# Shaping an antibody Fv against Arabidopsis PAP11

The site on probable plastid-lipid-associated protein 11, chloroplastic (PAP11), from Arabidopsis thaliana, mixes aromatic side chains with acidic and basic ones. An antibody must cover the nonpolar surface while compensating for the water that nearby charges lose on burial.

Target sequence: CSIFANPAQRAKRKLLELISEEDRGLRTQKDPKKRDEIVNAIESMTVIGRSSITTDDSLSATWRLLWTTEKEQLFIIEKAGLFGTTAGDVLQVIDVNKRILNNVITFPPDGVFFVRSDIDIASPQRVNFRFNSAVLRGKNWELPLPPFGKGWFENVYMDGEIRVAKDIRGDYLIVDRAPYNWTESFV

Starting Fv sequences: VH: QVQLQESGPGLVKPSQTLSLTCTVSGYTFTSYYIHWVRQAPGQGLEWMGSINPDGGETSYNQKFKDRLTISKDTSKNQVVLTMTNMDPVDTATYYCARDSGYNLFYYGMDVWGHGTLVTVSS VL: DIVMTQTPLSLPVTPGEPASISCRASQSVSSYLAWYQQKPGQAPRLLIYDASNRATGIPPRFSGSGYGTDFTLTINNIESEDAAYYFCQQYDNWPYTFGEGTKVEIK

The two are predicted to dock like this:
């Protein structure tokens, strides 16, 4: 039977396969040819997702990082190993109704780097954001950091499992829906 | 290694149109904004505008809005500045520069071209 | 537009001594401020971003401080190669704007 997957399902499968062994993007940073392959696969997802609304209530979720090109985020993930720890899940926690986005990098067992942001829905696929605050938290301490940064991202594809985004800098983000909800009181 | 290089005419007559090209190498062209900054002889730096090479979105300093166009050619890893109705006061060294930052980390304009002097004179 | 005012515009210095350059923004730019060095005939070189972070390869004698509207670049232990123009630049809002520059000269 040659009808097991439609073109959208095949494109999604190809993208997920391409990123599966890229260490959330750390390996891709050193391989421009692989990056271009993944970006081409993202363009296929963009075509499939064109005209869809990706900023409705279904955007509200705990999203878990699968792959990114953001060198700053990848730097934090990479350097955790040099300090005797490992970056755990890297999350975006979005609540469209409350107009918030929290970026979270976990460092098990007790560490977290946490950035709070306001968001504004700019179009059916575009979200504006502005960073409000950042903290670095350990077991018995917390270090607040000054807020900085603003921009936008577009969710060029979103379904019940994954979200593919492109931002103002031309960086890409691929995330899946975590099987749990992350909350700040959790720490 | 990351490099930016400006090219174009060194002399332009008043009222003519200037076209400058910024060619980049050593990194993924679509990952970083490119800015144009000029510096009149003996003067400070003036931001002219920027482009996101991935989508072609531009931002312009309102001072130049009616005369300035920034565009890109992804196949050549190039950004092009076009400025109409040149005047002797536009005599300056023109730089392209890469904006290194996004999200939690902004590193300023971390890589600059060498600059190209454009003289506007009859 | 956000106006960036640098003080002083000219700063004669003696090698081995510290020097400070002030930059004031016409409205808060939070920490979104960079410092650049420019030697004659060369392109600007990024020194400091986010008000206080040194760029890659910048010697530790350069430091930045400040938040909001008032910022300072400090050069400890001035060396002869530090003679140059120094510019602050805000990146909180479009258009990006630069200070007028400070010429640091060896006495």
């Amino acid at each position: 039977c040659s009808i097991f997957a439609n073109p959208a399902q095949r494109a999604k499968r190809k993208l997920l396969e391409l990123i599966s062994e890229e260490d959330r993007g750390l390996r891709t940073q050193k391989d421009p040819k692989k990056r271009d392959e993944i970006v081409n696969a993202i363009e296929s997802m963009t075509v499939i997702g064109r005209s869809s609304i990706t900023t409705d209530d279904s955007l509200s979720a705990t999203w878990r990082l699968l792959w990114t090109t953001e060198k700053e985020q990848l730097f934090i993930i990479e350097k955790a190993g040099l300090f005797g720890t490992t970056a755990g899940d890297v999350l975006q926690v979005i609540d469209v109704n409350k107009r918030i986005l929290n970026n979270v990098i976990t460092f098990p067992p007790d560490g977290v780097f946490f950035v709070r942001s306001d968001i504004d829905i700019a179009s059916p696929q575009r979200v504006n954001f502005r960073f409000n605050s950042a903290v670095l938290r350990g077991k018995n301490w917390e270090l607040p950091l000054p807020p900085f940064g603003k921009g936008w991202f577009e969710n060029v594809y979103m379904d019940g499992e994954i979200r593919v985004a492109k931002d103002i800098r031309g960086d890409y983000l691929i995330v899946d829906r975590a099987p749990y909800n992350w909350t700040e009181s959790f720490v | 290694q990351v490099q930016l290089q400006e090219s174009g005419p060194g002399l332009v007559k008043p009222s003519q149109t200037l076209s400058l090209t910024c060619t980049v190498s050593g990194y993924t062209f679509t990952s970083y904004y490119i800015h144009w900054v000029r510096q009149a002889p003996g003067q400070g730096l003036e931001w002219m505008g920027s482009i996101n090479p991935d989508g072609g979105e531009t931002s312009y300093n309102q001072k130049f809005k009616d005369r300035l166009t920034i565009s890109k050619d992804t196949s050549k890893n190039q950004v092009v500045l076009t400025m109409t109705n040149m005047d002797p006061v536009d005599t300056a060294t023109y730089y392209c520069a890469r904006d290194s930052g996004y999200n939690l980390f902004y590193y300023g304009m971390d890589v600059w071209g060498h600059g190209t002097l454009v003289t506007v004179s009859s | 537009d956000i106006v960036m005012t640098q003080t002083p515009l000219s700063l004669p210095v003696t090698p081995g001594e510290p020097a400070s350059i002030s930059c004031r923004a016409s409205q808060s730019v939070s920490s979104y401020l960079a410092w650049y060095q420019q030697k004659p005939g060369q392109a600007p070189r990024l020194l400091i971003y986010d008000a206080s972070n040194r760029a890659t390869g910048i010697p530790p004698r350069f430091s930045g401080s400040g938040y909001g509207t008032d910022f300072t670049l400090t050069i400890n232990n001035i060396e002869s190669e530090d003679a140059a123009y120094y510019f602050c630049q805000q990146y909180d809002n479009w258009p990006y704007t630069f200070g007028e520059g400070t010429k640091v000269e060896i006495k």

All structures and outcomes here are computed by a predictive model, and none is measured. Numbering runs sequentially along each chain and follows no antibody convention.

## Trial 1: heavy-chain D54S

For the heavy-chain D54S variant, we would expect binding to be as poor as the starting design's. The substitution removes a negative charge from CDR-H2, but neither antibody can be placed reliably on the target, so it is not kept.

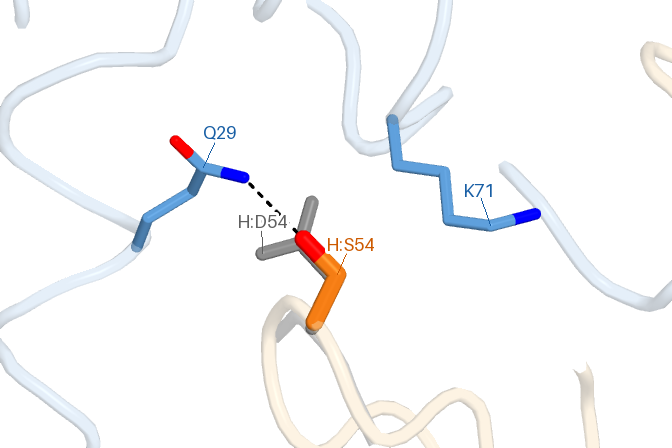
Heavy-chain D54S near target Gln29 and Lys71, with the old binder laid onto the new pose, the old side chain gray, the new one orange and target residues blue. Here and below, any dashes link polar atoms that lie close in one sampled model; the description keeps to bonds found in a majority of the models.

## Trial 2: heavy-chain D54S/E57S/N103Y

According to the model, heavy-chain D54S/E57S/N103Y likely has no effect on binding. CDR-H2 loses two carboxylates and CDR-H3 gains an aromatic ring, yet the binding mode remains uncertain. The starting design stays in place.

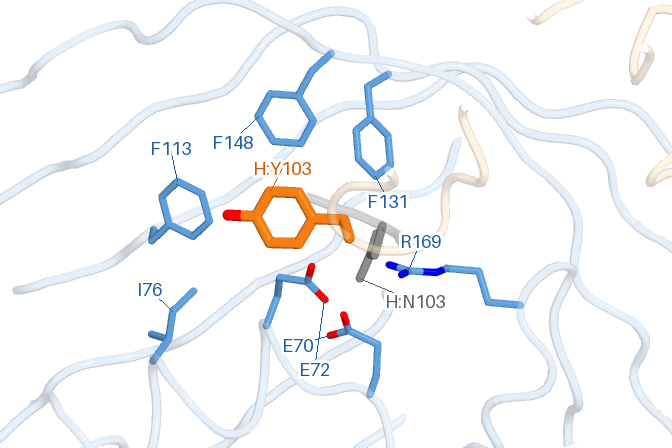
Heavy-chain N103Y with target Glu70, Glu72, Phe113, Phe131 and Phe148.

## Trial 3: light-chain D92N

Light-chain D92N is predicted to be binding-neutral. Exchanging this CDR-L3 carboxylate for an amide of similar size yields no dependable contacts, and the substitution is dropped.

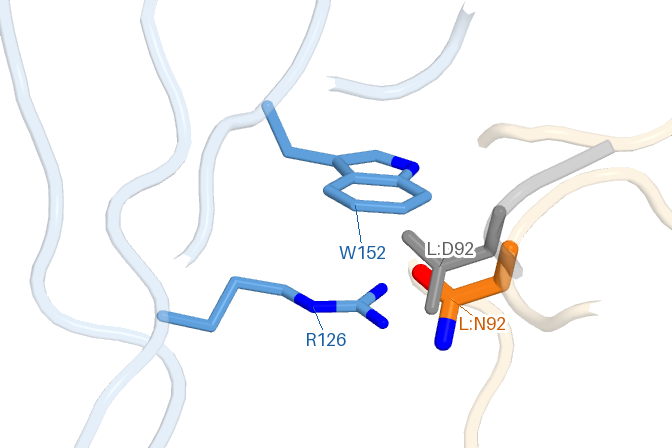
Light-chain D92N near target Arg126 and Trp152, with the old binder laid onto the new pose.

## Trial 4: heavy-chain E57S/N103G

In silico, the affinity of heavy-chain E57S/N103G is on par with the starting design's. Both side chains shrink, and glycine allows CDR-H3 more backbone freedom, but no clear interface emerges. Neither substitution is kept.

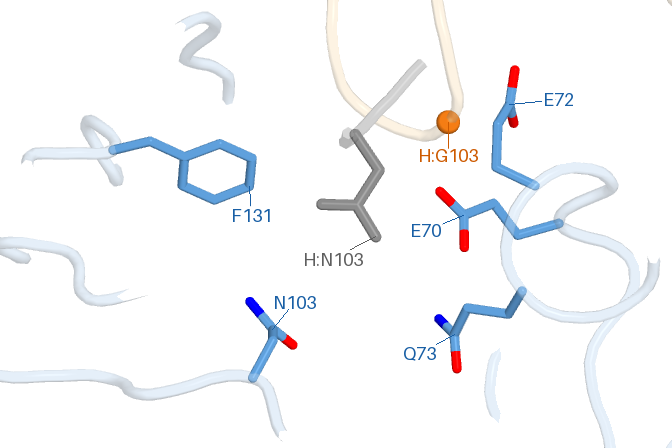
Heavy-chain N103G with target Glu70, Glu72, Gln73 and Phe131.

## Trial 5: heavy-chain D54S/E57S/N103R

Heavy-chain D54S/E57S/N103R has no effect on predicted binding. Removing two acids and adding an arginine makes the loops more positive without settling the antibody's orientation. The starting design remains the best design so far.

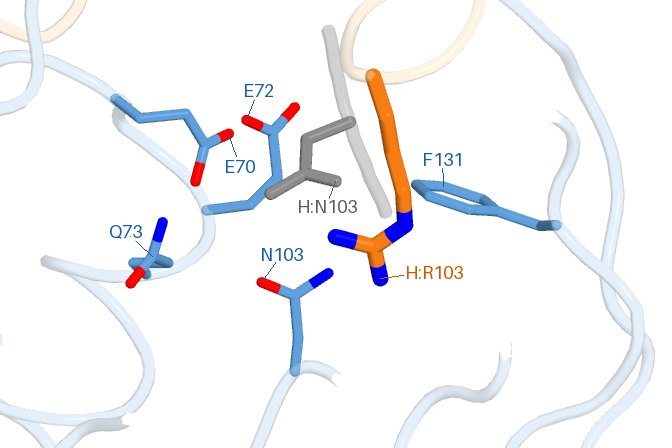
Heavy-chain N103R with target Glu70, Glu72, Gln73 and Phe131.

## Trial 6: heavy-chain E57Y, light-chain S31D

For heavy-chain E57Y with light-chain S31D, we would expect binding to be far stronger than the starting design's. The antibody now has a defined pose. Heavy-chain Tyr57 in CDR-H2 rests against target Arg35, Val39, Trp67 and Thr69, while light-chain Asp31 in CDR-L1 forms a salt bridge with target Lys150.

A ring plausibly suits the valine and tryptophan surface better than glutamate does, and the aspartate supplies a complementary charge elsewhere. Their contributions cannot be separated here, and both are carried forward.

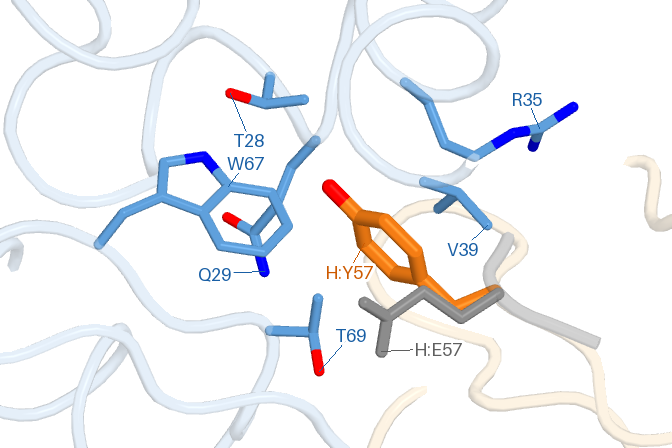
Heavy-chain E57Y near target Arg35, Val39, Trp67 and Thr69, with the old binder laid onto the new pose.

## Trial 7: heavy-chain D54S/N103Y, light-chain D31S

The model suggests that heavy-chain D54S/N103Y with light-chain D31S likely leaves binding about level with the best design so far. Heavy-chain Tyr103 keeps the asparagine's backbone hydrogen bonds to target Glu72 and Arg169, and trades contact with target Phe148 for Glu70, Glu72, Gln73 and Phe131.

Heavy-chain Ser54 still meets target Lys71 but loses the backbone hydrogen bond to Gln29. Light-chain Ser31 offers target Lys150 a hydrogen bond in place of the salt bridge. The wider packing may offset these polar losses, and the set is not kept.

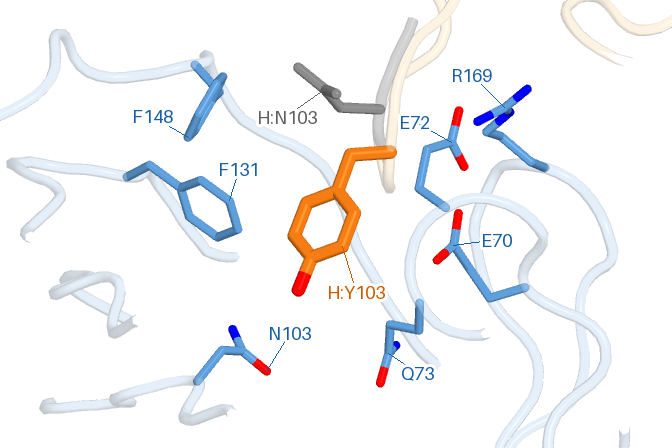
Heavy-chain N103Y with target Glu70, Glu72, Gln73, Phe131, Phe148 and Arg169.

## Trial 8: heavy-chain D54S/N103D, light-chain D31S

Heavy-chain D54S/N103D with light-chain D31S is a large loss for predicted binding. The pose becomes unreliable, and the variant is discarded. It differs from trial 7 only at heavy-chain position 103, which implicates the aspartate. A likely reason is repulsion from target Glu70 and Glu72, both of which the tyrosine touches.

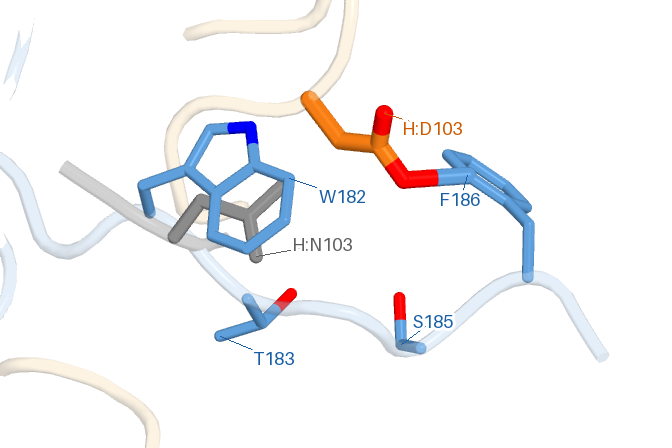
Heavy-chain N103D with target Trp182, Thr183, Ser185 and Phe186, with the old binder laid onto the new pose.

## Trial 9: heavy-chain D54S/N103W, light-chain D31S

In silico, affinity with heavy-chain D54S/N103W and light-chain D31S improves over the best design so far. Heavy-chain Trp103 retains the asparagine's backbone hydrogen bonds and its contact with target Phe148, and also reaches target Glu70, Glu72, Gln73, Ile76 and Phe113. Heavy-chain Ser54 hydrogen-bonds to target Gln29, and light-chain Ser31 to target Lys150.

Only heavy-chain position 103 distinguishes this variant from the previous two, so its advantage over them belongs to tryptophan. The large, uncharged indole probably spans the polar residues to reach nonpolar surface beyond. All three substitutions are carried forward.

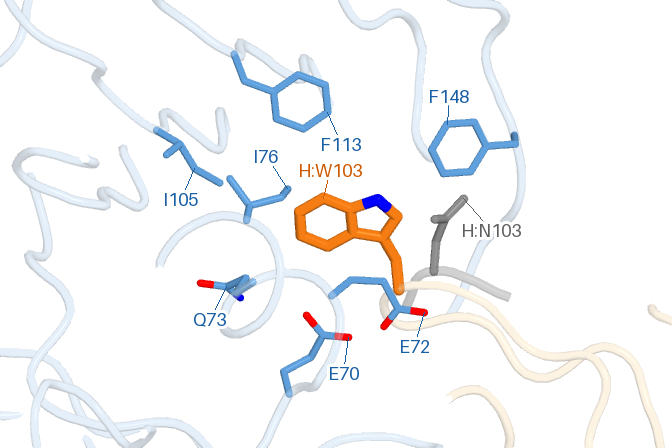
Heavy-chain N103W with target Glu70, Glu72, Gln73, Ile76, Phe113 and Phe148.

## Trial 10: heavy-chain Y102D

Heavy-chain Y102D weakens predicted binding. The CDR-H3 tyrosine lies against target Glu72 and Phe148, whereas aspartate gives up that packing and brings a like charge close to Glu72. Neighbouring heavy-chain Trp103 also loses its contact with target Gln73 and its backbone hydrogen bond to Arg169. Repulsion and lost packing may both contribute in this background, and the tyrosine stays.

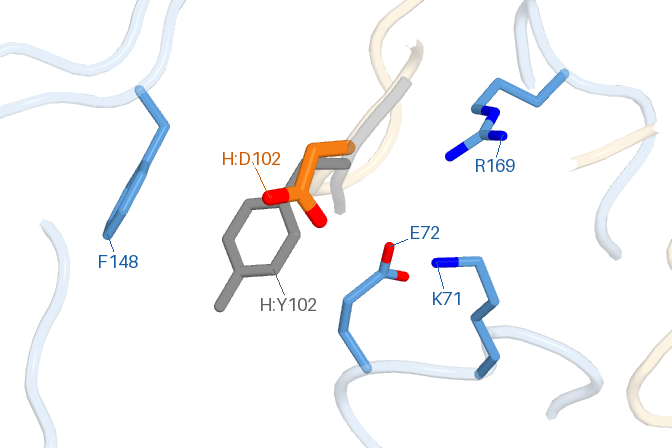
Heavy-chain Y102D with target Lys71, Glu72, Phe148 and Arg169.

## Trial 11: heavy-chain N52R/F105M

For heavy-chain N52R/F105M, we would expect far weaker binding than for the best design so far. Before the change, heavy-chain Asn52 in CDR-H2 hydrogen-bonds to target Asp171 and the Thr69 backbone. Heavy-chain Phe105 in CDR-H3 covers target Phe129, Phe131, Phe148, Gly149 and Lys150.

The variant has no trustworthy pose and is dropped. Arginine may be too long for the asparagine's place, and methionine may fit the aromatic patch less well, but neither substitution is tested alone.

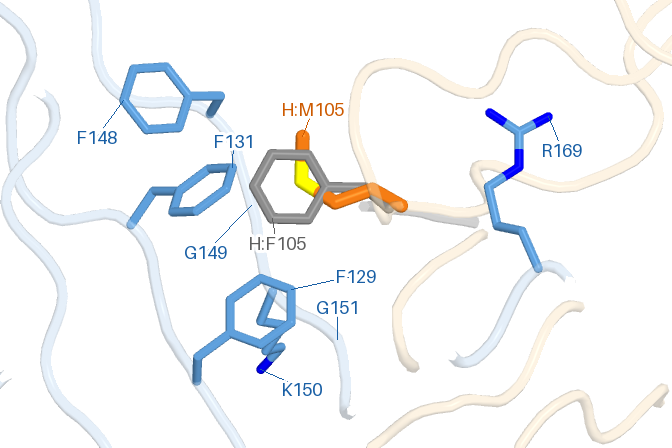
Heavy-chain F105M with target Phe129, Phe131, Phe148, Gly149 and Lys150.

## Trial 12: heavy-chain Y107S, light-chain S31D/D92N

According to the model, heavy-chain Y107S with light-chain S31D/D92N likely enhances binding slightly. Light-chain Asp31 restores the salt bridge to target Lys150, while light-chain Asn92 exchanges a salt bridge with target Arg126 for a hydrogen bond. A backbone hydrogen bond to target Trp152 passes from light-chain position 92 to Tyr91.

Heavy-chain Tyr107 only grazes target Phe148 and Gly149, so serine's lack of steady contact probably costs little. The gain cannot be assigned to one substitution, and all three are kept.

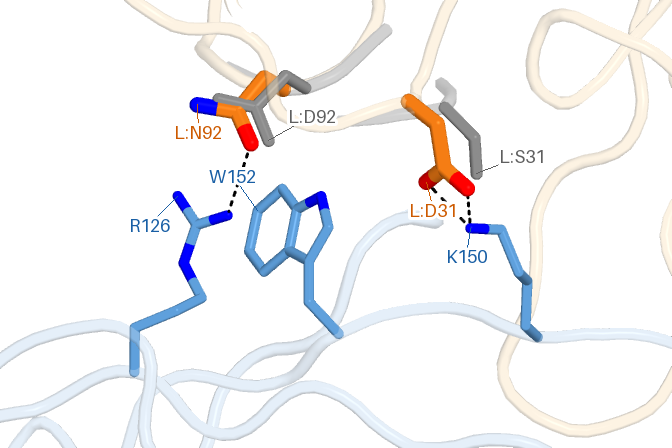
Light-chain S31D/D92N with target Arg126, Lys150 and Trp152.

## Trial 13: heavy-chain Y102D/S107Y, light-chain S30D

Heavy-chain Y102D/S107Y with light-chain S30D is a slight gain for predicted binding. Light-chain Asp30 hydrogen-bonds to target Asn128, which the serine only brushes, although light-chain Tyr32 loses its own bond to that residue. Restored heavy-chain Tyr107 makes no lasting contact.

Heavy-chain Y102D, unfavourable alone in trial 10, now replaces a tyrosine that is already only marginally in contact with the target. The aspartate likewise just skims target Glu72 and Arg169, so there may be less to lose. The set is carried forward, without evidence that this aspartate itself helps.

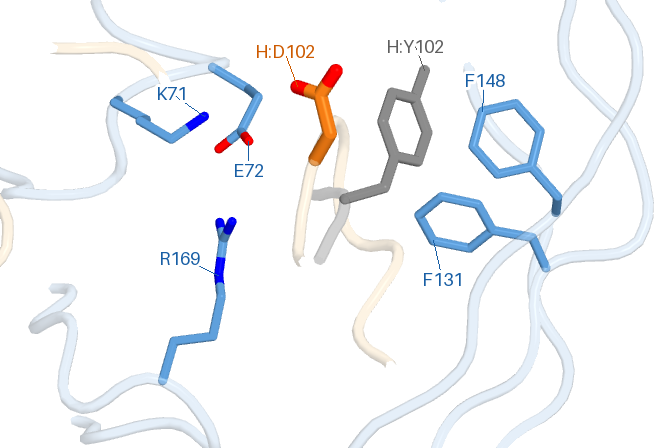
Heavy-chain Y102D with target Lys71, Glu72, Phe131, Phe148 and Arg169.

## Trial 14: heavy-chain S50I, light-chain Y32W

In silico, affinity with heavy-chain S50I and light-chain Y32W improves over the best design so far. Light-chain Trp32 in CDR-L1 loses the tyrosine's hydrogen bond to the target Gly151 backbone, but keeps the packing against Gly151, Trp152 and Ile168 and extends it to Lys150.

Heavy-chain Ile50 lightly meets target Arg169, where serine has no steady contact, and heavy-chain Ser59 gains a hydrogen bond to target Lys166. Broader coverage by the indole may help, though neither substitution is isolated. Both are kept.

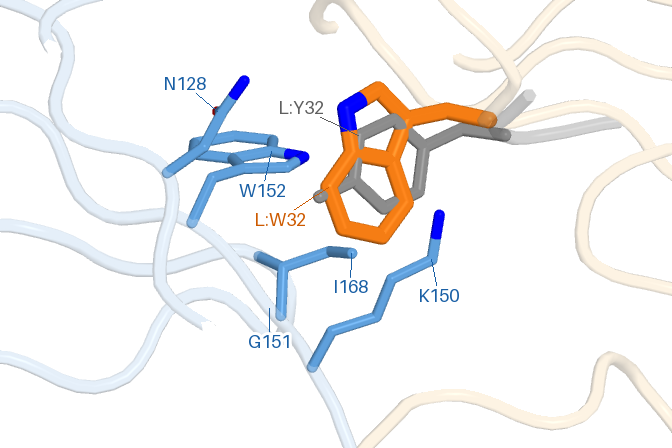
Light-chain Y32W with target Asn128, Lys150, Gly151, Trp152 and Ile168.

## Trial 15: heavy-chain F105S, light-chain Y91V

Heavy-chain F105S with light-chain Y91V slightly weakens predicted binding. Heavy-chain Ser105 replaces ring packing against target Phe148, Gly149 and Lys150 with a hydrogen bond to the Gly149 backbone. Light-chain Val91 keeps the backbone bond to target Trp152 but no longer reaches Ile168.

New packing elsewhere, including heavy-chain Trp103 against target Phe148, may cushion the removal of both rings. Neither substitution is kept.

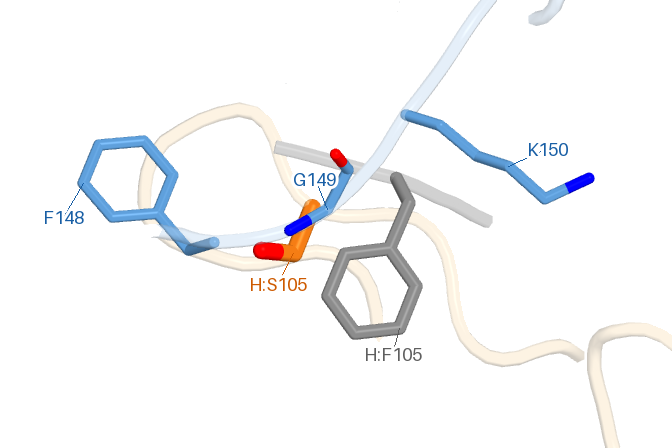
Heavy-chain F105S with target Phe148, Gly149 and Lys150.

## Heavy-chain S50I/D54S/E57Y/Y102D/N103W, light-chain S30D/S31D/Y32W/D92N

The best design overall comes from trial 14. Its interface is confidently modelled, and its predicted binding is far stronger than the starting design's.

Final Fv sequences: VH: QVQLQESGPGLVKPSQTLSLTCTVSGYTFTSYYIHWVRQAPGQGLEWMGIINPSGGYTSYNQKFKDRLTISKDTSKNQVVLTMTNMDPVDTATYYCARDSGDWLFYYGMDVWGHGTLVTVSS VL: DIVMTQTPLSLPVTPGEPASISCRASQSVDDWLAWYQQKPGQAPRLLIYDASNRATGIPPRFSGSGYGTDFTLTINNIESEDAAYYFCQQYNNWPYTFGEGTKVEIK

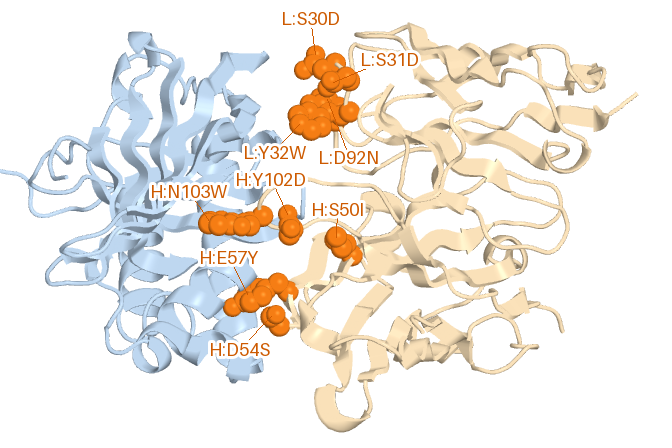
The whole final complex, with the target pale blue, the binder pale orange and side chains that differ from the start as orange spheres.

## What PAP11 wants from a binder

The predictions favour aromatic side chains on three patches. Heavy-chain Tyr57 covers target Val39 and Trp67. Heavy-chain Trp103 and Phe105, with Leu104 between them, engage target Phe113, Phe131 and Phe148. Light-chain Trp32, Tyr91 and Trp94 gather around target Trp152 and Ile168. The most direct evidence supports tryptophan at heavy-chain position 103.

The favoured designs also supply short polar partners: heavy-chain Asn52 for target Asp171, light-chain Asp30 for target Asn128, and light-chain Asp31 for target Lys150, although serine is tolerated at that last position.

The predictions disfavour an acid at heavy-chain position 103, or at 102 when it displaces a well-packed ring beside target Glu72. They also argue strongly against heavy-chain N52R/F105M, and mildly against removing the rings of heavy-chain Phe105 and light-chain Tyr91 together.